Redesigning an antibody Fv against ribosomal protein uL13

The target was large ribosomal subunit protein uL13 from the Parcubacteria group.

Target sequence: MQRSLVVETHTFDASREPLGRLATKVAVLLMGKHRPSFQRHQKQPVRVVVTRSDAVMLTGRKEQQKMYRRHSGYVGHLKEFTADWMREHDSRVMIREAVSGMLPKNRLRKQLMKQLEIHKGDAK

Starting Fv, numbered sequentially along each chain: VH: QVQLVQSGAEVKKPGASVKVSCKASGYTFLFSDIHWVRQAPGQGLEWMGEIDPLREITNYNEKFNTRVTMTRDTSTSTVYMELSSLRSEDTAVYYCVLVPTETTTKAEDYWGQGTTVTVSS VL: DIQLTQSPSFLSASVGDRVTITCSASTSLKYIEWYQQKPGKAPKLLIYTTDRLASGVPSRFSGSGSGTEFTLTISSLQPEDFATYYCHQHFSRPKTFGQGTKLEIK

Predicted starting complex, target first:
């Protein structure tokens, strides 16, 4: 007996709420915690789409204080970027990192992150 | 479709409390932010606070922080706003507002019909 | 608290006129919203993210601005546009509205 797999899809506009609140909602959905069939070690058929990552915002103080860090490939060479710079150049990463940080650190995390789709502009 | 239906008008004396309900119908309740906004007669709009129904996390306008409490009942898709120690200045229309972040195109929000609360001696 | 000050507070205009309402913020804002409210009704979202039309809003409405200065423009006023307009910020708590601009028929 095999059931048809229906993927539950949720679409969010990143401009409508602060990044932290958005990321929490996305993480809950990706884990399937909203579903009656939720089991901690089991992937659910959930897909999340986030649009308008280019308009993502932080709360007032965090807009000035949040720094994003990347290694340049050289030992001891760290690059730092402001939220404004990241929004302009790498806004999808802002959302991806926030959501990933809210998922359990287990082997499902990578699989759950594949269920997250992020776009810079409006929904197509 | 999301619809917000608020409880009926209330007349209260100073010092009393009022609890206004806001029932949402629709599947977006759990993942939408619910706000309360009031409007005194002939005046502008004033944000009172918000509740995240998923986690029941609240943020109140400091002006009301000690007098306002917001709660929800997920089984009935209902949020409540309670304002205590009422004063004549609290006479207003109280709106609940559902701000869905789930959207495919253009933004919209949903406002309840408003609940008139009159505080008079 | 972030204060939003609208100008003018009151405006009388004729059908077909171009109308501009301004909103000045006490600090730099990333975005603002605009709401329309008709007598006896709840407010309705017109503009979000400074310059985007909300669902069902006619194209004669437009928004612009950045930093501390924002505008709402109605390119050709219609009878149904006579209302009170509010700017709104949700960038910082408490969330605040402008004092409103009442637009009346001349």

All structures and binding outcomes described here were computed, and none was measured.

1. The first mutant carried VL Ser92Met, in CDR-L3, where the serine had made no lasting contact with the target. The replacement was predicted to stabilize the complex. The methionine lay against target Gly60, and its longer, nonpolar side chain probably covered surface that serine could not reach. This mutant became the baseline.

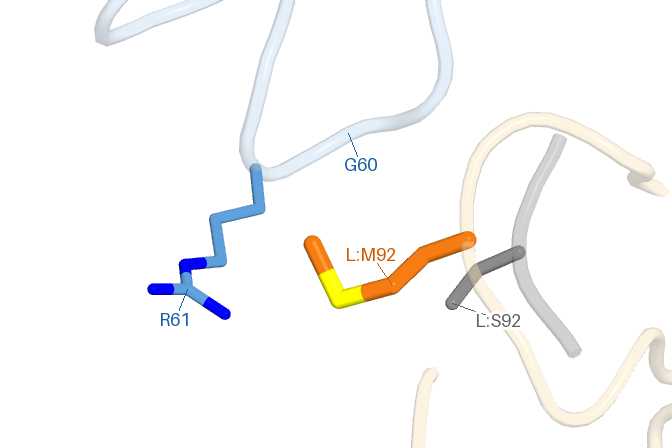
VL Ser92Met near target Gly60 and Arg61, with the old side chain in gray, the new one in orange and target residues in blue. In every panel, a dashed line is a polar contact in that particular model; a bond that most other predictions lack is treated as absent in the text.

2. This mutant combined VH Arg55Phe, VL Lys30Leu and VL Tyr31Arg. VH Arg55, in CDR-H2, had grazed target Thr24. In CDR-L1, Lys30 had formed a salt bridge with target Asp84, close to target Arg87, and Tyr31 had rested on target Ala55 and Met57. The changes were predicted to hurt binding badly, and no reliable pose emerged. Removing a salt bridge and an aromatic contact together may have been costly, but no single replacement could be blamed.

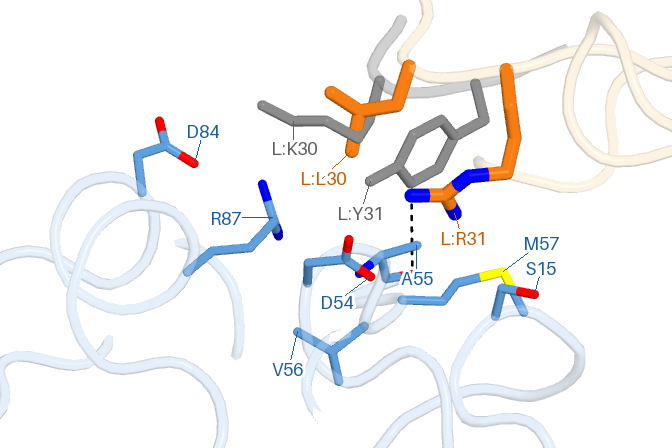
VL Tyr31Arg and Lys30Leu with target Ala55, Met57, Asp84 and Arg87.

3. VH Glu50Asp and VH Arg55Leu both fell in CDR-H2, where Glu50 had paired with target Arg21 and Arg55 had only brushed target Thr24. Against the baseline, they were predicted to leave a much poorer binder. Asp50 kept the salt bridge, and Leu55 settled on target Thr24 and Lys25. VH Asp52 gained a salt bridge to target Lys25 but also came near the like charge of target Glu17. The shorter acid may have pulled the loop out of place, though the contacts hardly explained so large a loss.

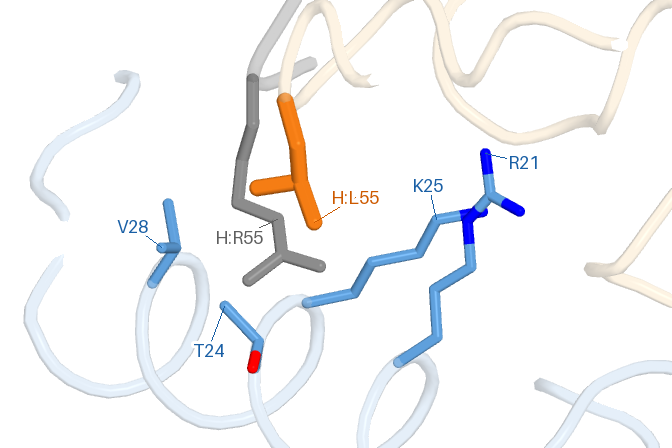
VH Arg55Leu with target Arg21, Thr24, Lys25 and Val28, the old binder superposed on the new pose.

4. VL His90Ile replaced a CDR-L3 histidine that had leaned on target Met57. Under this replacement, the predicted affinity moved downward. Isoleucine still touched Met57, and a few contacts appeared elsewhere, but VH Asp109 lost its salt bridge to target Arg16. In this setting, the gains apparently did not make up for that charge pair.

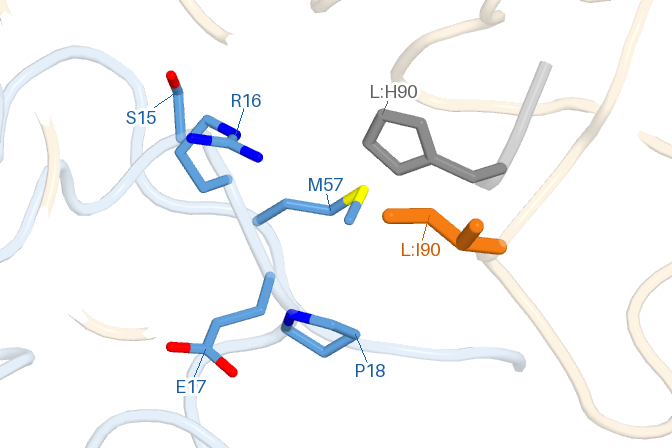
VL His90Ile with target Arg16 and Met57.

5. VH Pro53Ala was paired with VL Phe91Arg. The CDR-H2 proline had no persistent target contact, while the CDR-L3 phenylalanine had lain against target Met57, Gly60 and Glu63, with a main-chain hydrogen bond to Gly60. In the predictions, the pair seemed to enhance affinity. Ala53 made no lasting contact either. Arg91 stayed on Met57 and hydrogen-bonded to the backbone of target Ser15, Ala55 and Val56, despite the nearby charge of target Arg87. A guanidinium group can serve several carbonyls at once, which made it the likelier contributor, although contacts also shifted elsewhere. Both replacements entered the baseline.

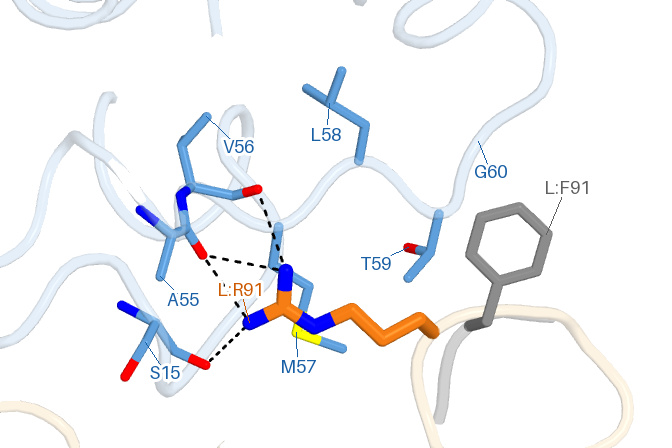
VL Phe91Arg with target Ser15, Ala55, Val56, Met57 and Gly60.

6. This mutant carried VH Glu108Leu and VH Asp109Glu in CDR-H3, plus VL Tyr31Ser. The backbone of Glu108 had hydrogen-bonded to target Arg16, Asp109 had just reached the same arginine, and Tyr31 had covered target Ala55. The computed outcome was a strongly destabilized complex, with no dependable pose. Disturbing the acidic surroundings of Arg16 and removing the tyrosine ring were both plausible causes.

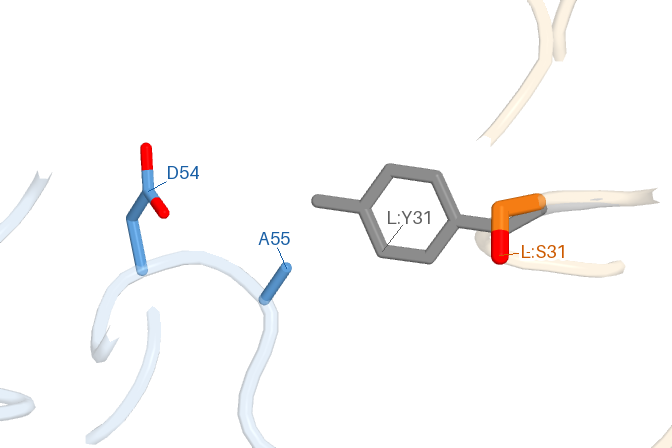
VL Tyr31Ser with target Asp54 and Ala55, the mutant superposed on the earlier design's pose.

7. VH Phe31Ile came with VL Arg91Thr. The CDR-H1 phenylalanine had nestled among target Phe12, Lys25, Val28 and Leu29, and Arg91 had held the target backbone at Ser15, Ala55 and Val56. The change was predicted to hurt binding. Ile31 retained only Lys25 and Leu29, while Thr91 made just a main-chain hydrogen bond to target Gly60. Both side chains were probably too small for the jobs they inherited.

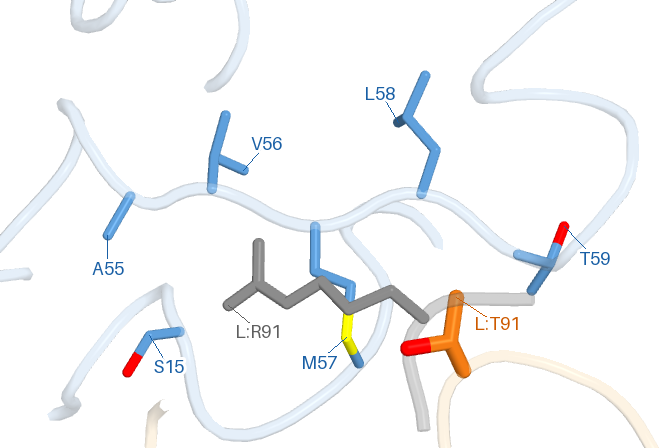
VL Arg91Thr with target Ser15, Ala55, Val56 and Met57.

8. VH Glu102Arg was combined with VL Arg91Tyr. Glu102, in CDR-H3, had hydrogen-bonded to target His10 and lain along it and Phe12, on a target strand; Arg91 had bound the backbone at target Ser15, Ala55 and Val56. Relative to the baseline, the result was predicted to be a far poorer binder. It could not be placed with confidence, perhaps because separate polar anchors had been altered at once.

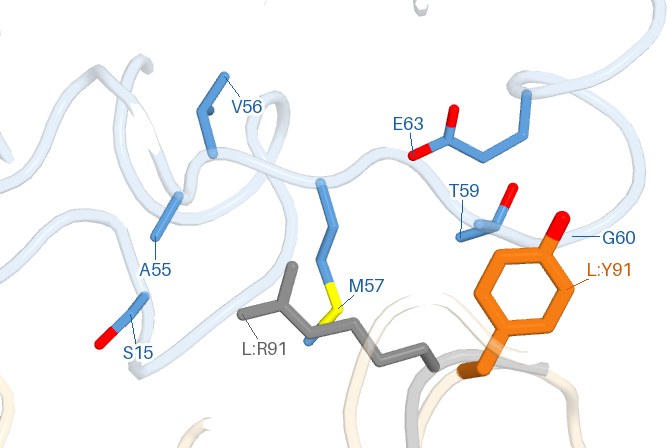
VL Arg91Tyr with target Ser15, Ala55, Val56 and Met57.

9. The replacements were VH Glu50Arg, VH Glu102Lys and VL Arg52Gln. Glu50 had been salt-bridged to target Arg21, and Glu102 had engaged target His10 and Phe12. VL Arg52, in CDR-L2, had lain against the target's own Arg52 while pairing with target Asp122. The modelled affinity moved sharply downward. Lys102 preserved the glutamate's contacts, but VH Arg50 now faced the like charge of Arg21, and VL Gln52 lost the bridge to Asp122. Turning an attraction into a repulsion while removing another probably explained much of the drop.

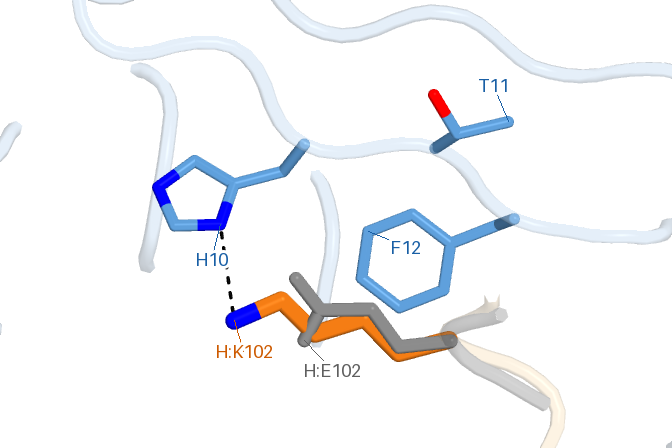
VH Glu102Lys with target His10, Thr11 and Phe12.

10. VH Glu102Ser, made alone, shortened the side chain that had met target His10 and Phe12. It seemed to diminish predicted affinity. Serine lost both partners and only skimmed target Thr11, and the neighbouring VH Thr101 lost its hydrogen bond to target Glu17. The position evidently needed length to span the strand and reach the histidine.

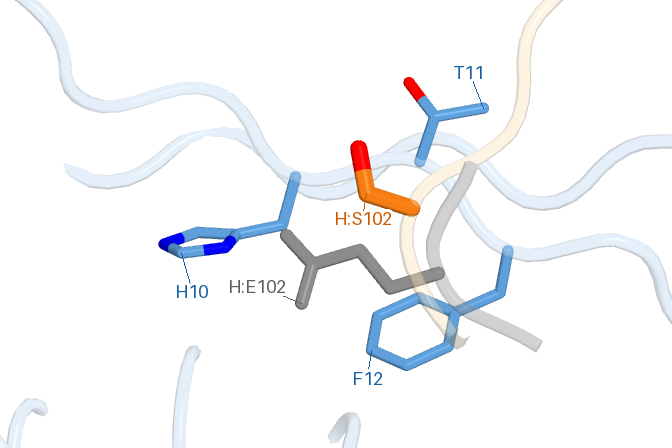
VH Glu102Ser with target His10, Thr11 and Phe12.

11. This mutant brought together VH Asp33Asn, VH Pro100Ala and VL His90Ile. Asp33, in CDR-H1, had paired with target Lys25 but sat close to target Glu17. Pro100, in CDR-H3, had grazed target Arg16, and His90 had touched target Met57. The predicted outcome was a more stable complex. Asn33 hydrogen-bonded to both Glu17 and Lys25, as suits a neutral amide between opposite charges. Ala100 had no steady contact, while Ile90 reached Arg16 as well as Met57. VH Val99 also closed on Arg16, and VH Asp109 regained its salt bridge there. Since His90Ile alone had been unfavorable in mutant 4, either its surroundings now suited it or the other replacements outweighed it. All three were carried forward.

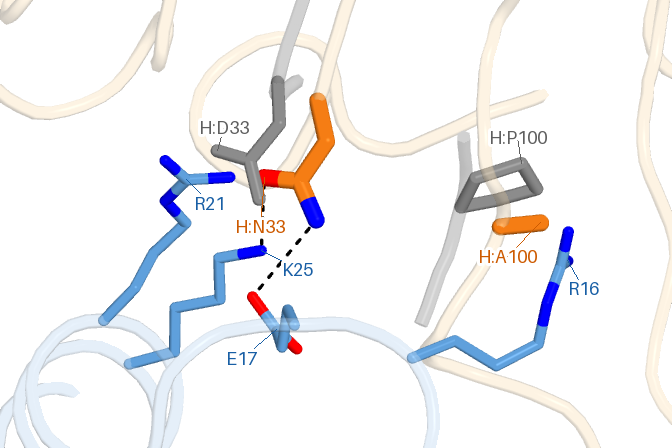
VH Asp33Asn and Pro100Ala with target Arg16, Glu17, Arg21 and Lys25.

12. VH Leu54Val and VL Tyr31Leu changed a CDR-H2 leucine lying on the target helix at Thr24 and Lys25, and the tyrosine over target Ala55. The change was expected to hurt binding. Leu31 still touched Ala55, but Val54 no longer reached Lys25. VH Asp52 gained a salt bridge to target Arg21, while VH Arg55 drew near that same positive charge. Thinner packing from the smaller side chains was a plausible cause.

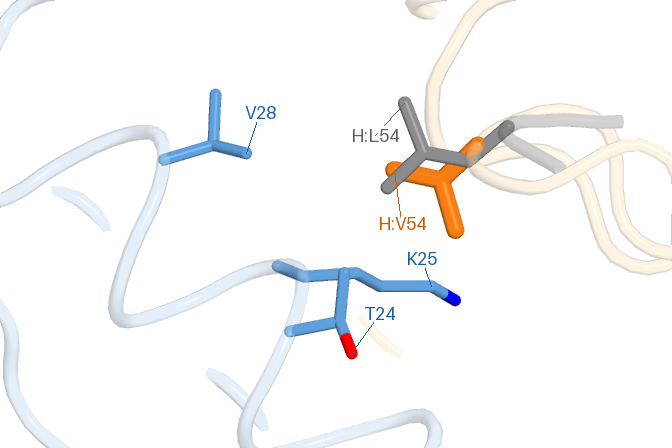
VH Leu54Val with target Thr24, Lys25 and Val28.

13. VH Glu102Ser returned, now with VL Arg91Leu. Glu102 had contacted target His10 and Phe12, and Arg91 had bonded to the backbone of target Ser15 and Ala55 while resting on Met57. Against the baseline, this was predicted to give a much poorer binder. Ser102 bonded to the backbone of target Thr11 instead. Leu91 kept Met57 and made a main-chain bond to target Gly60, but its side chain had no donors to offer. VL Tyr35 also let go of target Arg16, and VL Thr49 of target Arg52, so the losses probably compounded.

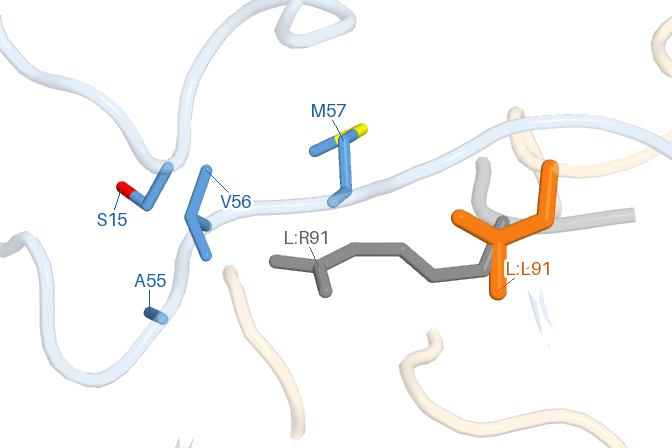
VL Arg91Leu with target Ser15, Ala55, Val56 and Met57.

14. This mutant carried VH Asp52Ile, VL Ile90Asp and VL Arg91Lys. Asp52, in CDR-H2, had lain against target Arg21, Ile90 against target Arg16 and Met57, and Arg91 had bound the backbone of target Ser15 and Ala55. The computed affinity moved downward. Ile52 kept its contact, but Asp90 found no steady partner, even with Arg16 nearby. Lys91 touched Met57 without the backbone bonds, suggesting that positive charge could not stand in for the guanidinium's geometry. VL Glu33 and Tyr35 also released Arg16.

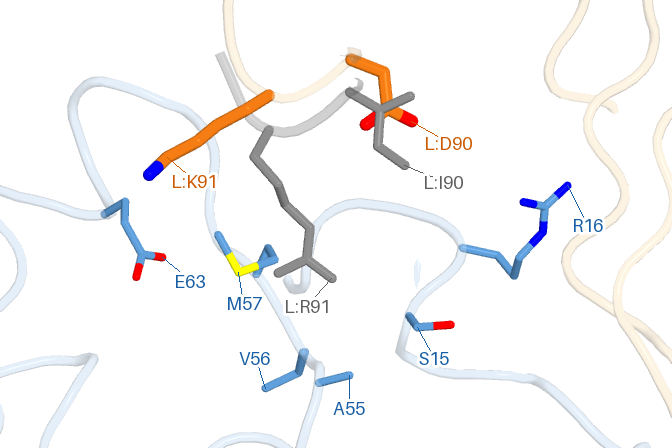
VL Arg91Lys and Ile90Asp with target Ser15, Arg16, Ala55 and Met57.

15. VL Arg91Phe, on its own, put the original residue back in place of the arginine that had engaged target Ser15, Ala55 and Met57. The reversion seemed to lower predicted affinity. Phenylalanine made only a main-chain bond to target Gly60, and VH Val99 and VL Tyr35 lost contact with target Arg16. This isolated the arginine's contribution and supported the inference that its hydrogen bonds helped seat the surrounding interface.

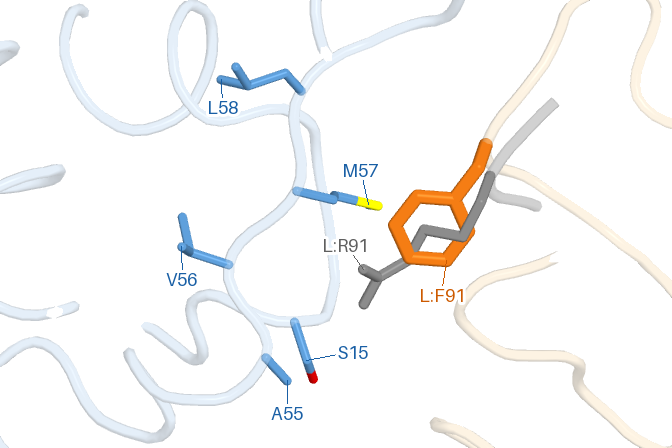
VL Arg91Phe with target Ser15, Ala55, Val56 and Met57.

16. VH Thr101Gln was combined with VL Ile90Ala and VL Arg91Phe. Thr101, in CDR-H3, had paired with the main chain of target Asp13, touched target Arg16 and hydrogen-bonded to target Glu17. Ile90 had met Arg16 and target Met57, and Arg91 the backbone of target Ser15 and Ala55. The predicted outcome was a destabilized complex. Gln101 extended to target Phe12 and Leu22 and added backbone bonds, but Ala90 kept only Met57, and Phe91 made just a main-chain bond to target Gln64. VL Glu33 and Tyr35 again lost Arg16. The light-chain losses may have masked any benefit from glutamine, which was never tried alone.

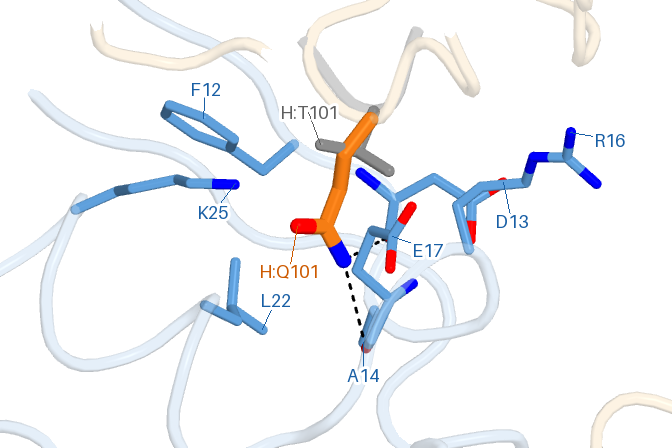
VH Thr101Gln with target Phe12, Asp13, Arg16, Glu17 and Leu22.

The best design was mutant 11, carrying VH Asp33Asn, Pro53Ala and Pro100Ala with VL His90Ile, Phe91Arg and Ser92Met. It was predicted to bind far better than the starting Fv, through a confidently modelled interface.

Final sequence: VH: QVQLVQSGAEVKKPGASVKVSCKASGYTFLFSNIHWVRQAPGQGLEWMGEIDALREITNYNEKFNTRVTMTRDTSTSTVYMELSSLRSEDTAVYYCVLVATETTTKAEDYWGQGTTVTVSS VL: DIQLTQSPSFLSASVGDRVTITCSASTSLKYIEWYQQKPGKAPKLLIYTTDRLASGVPSRFSGSGSGTEFTLTISSLQPEDFATYYCHQIRMRPKTFGQGTKLEIK

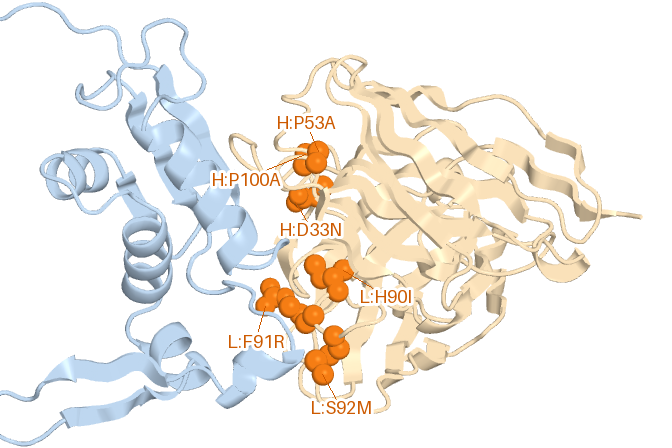
The final complex, with the target in pale blue, the binder in pale orange and side chains that differ from the start as orange spheres.

The clearest preferences in the predictions were for arginine at VL 91, donating hydrogen bonds to the target backbone at Ser15 and Ala55, and for a long polar side chain at VH 102, here glutamate, reaching target His10 and Phe12. On either side of it, VH Thr101 and Thr103 paired with the target's main chain. The predictions also favored enclosing target Arg16 with acids (VH Asp109, VL Glu33), tyrosines (VL Tyr35, Tyr48) and aliphatic side chains (VH Val99, VL Ile90).

On evidence from combined replacements, they favored a neutral amide at VH 33 between target Glu17 and Lys25, glutamate at VH 50 facing target Arg21, and basic residues at VL 30 and VL 52 for target Asp84 and Asp122. Bulky side chains were preferred at VH 31 and VH 54 against the target helix, and at VL 31 over target Ala55. They argued against shrinking these side chains, placing a positive charge at VH 50, or exchanging VL Arg91, even for lysine.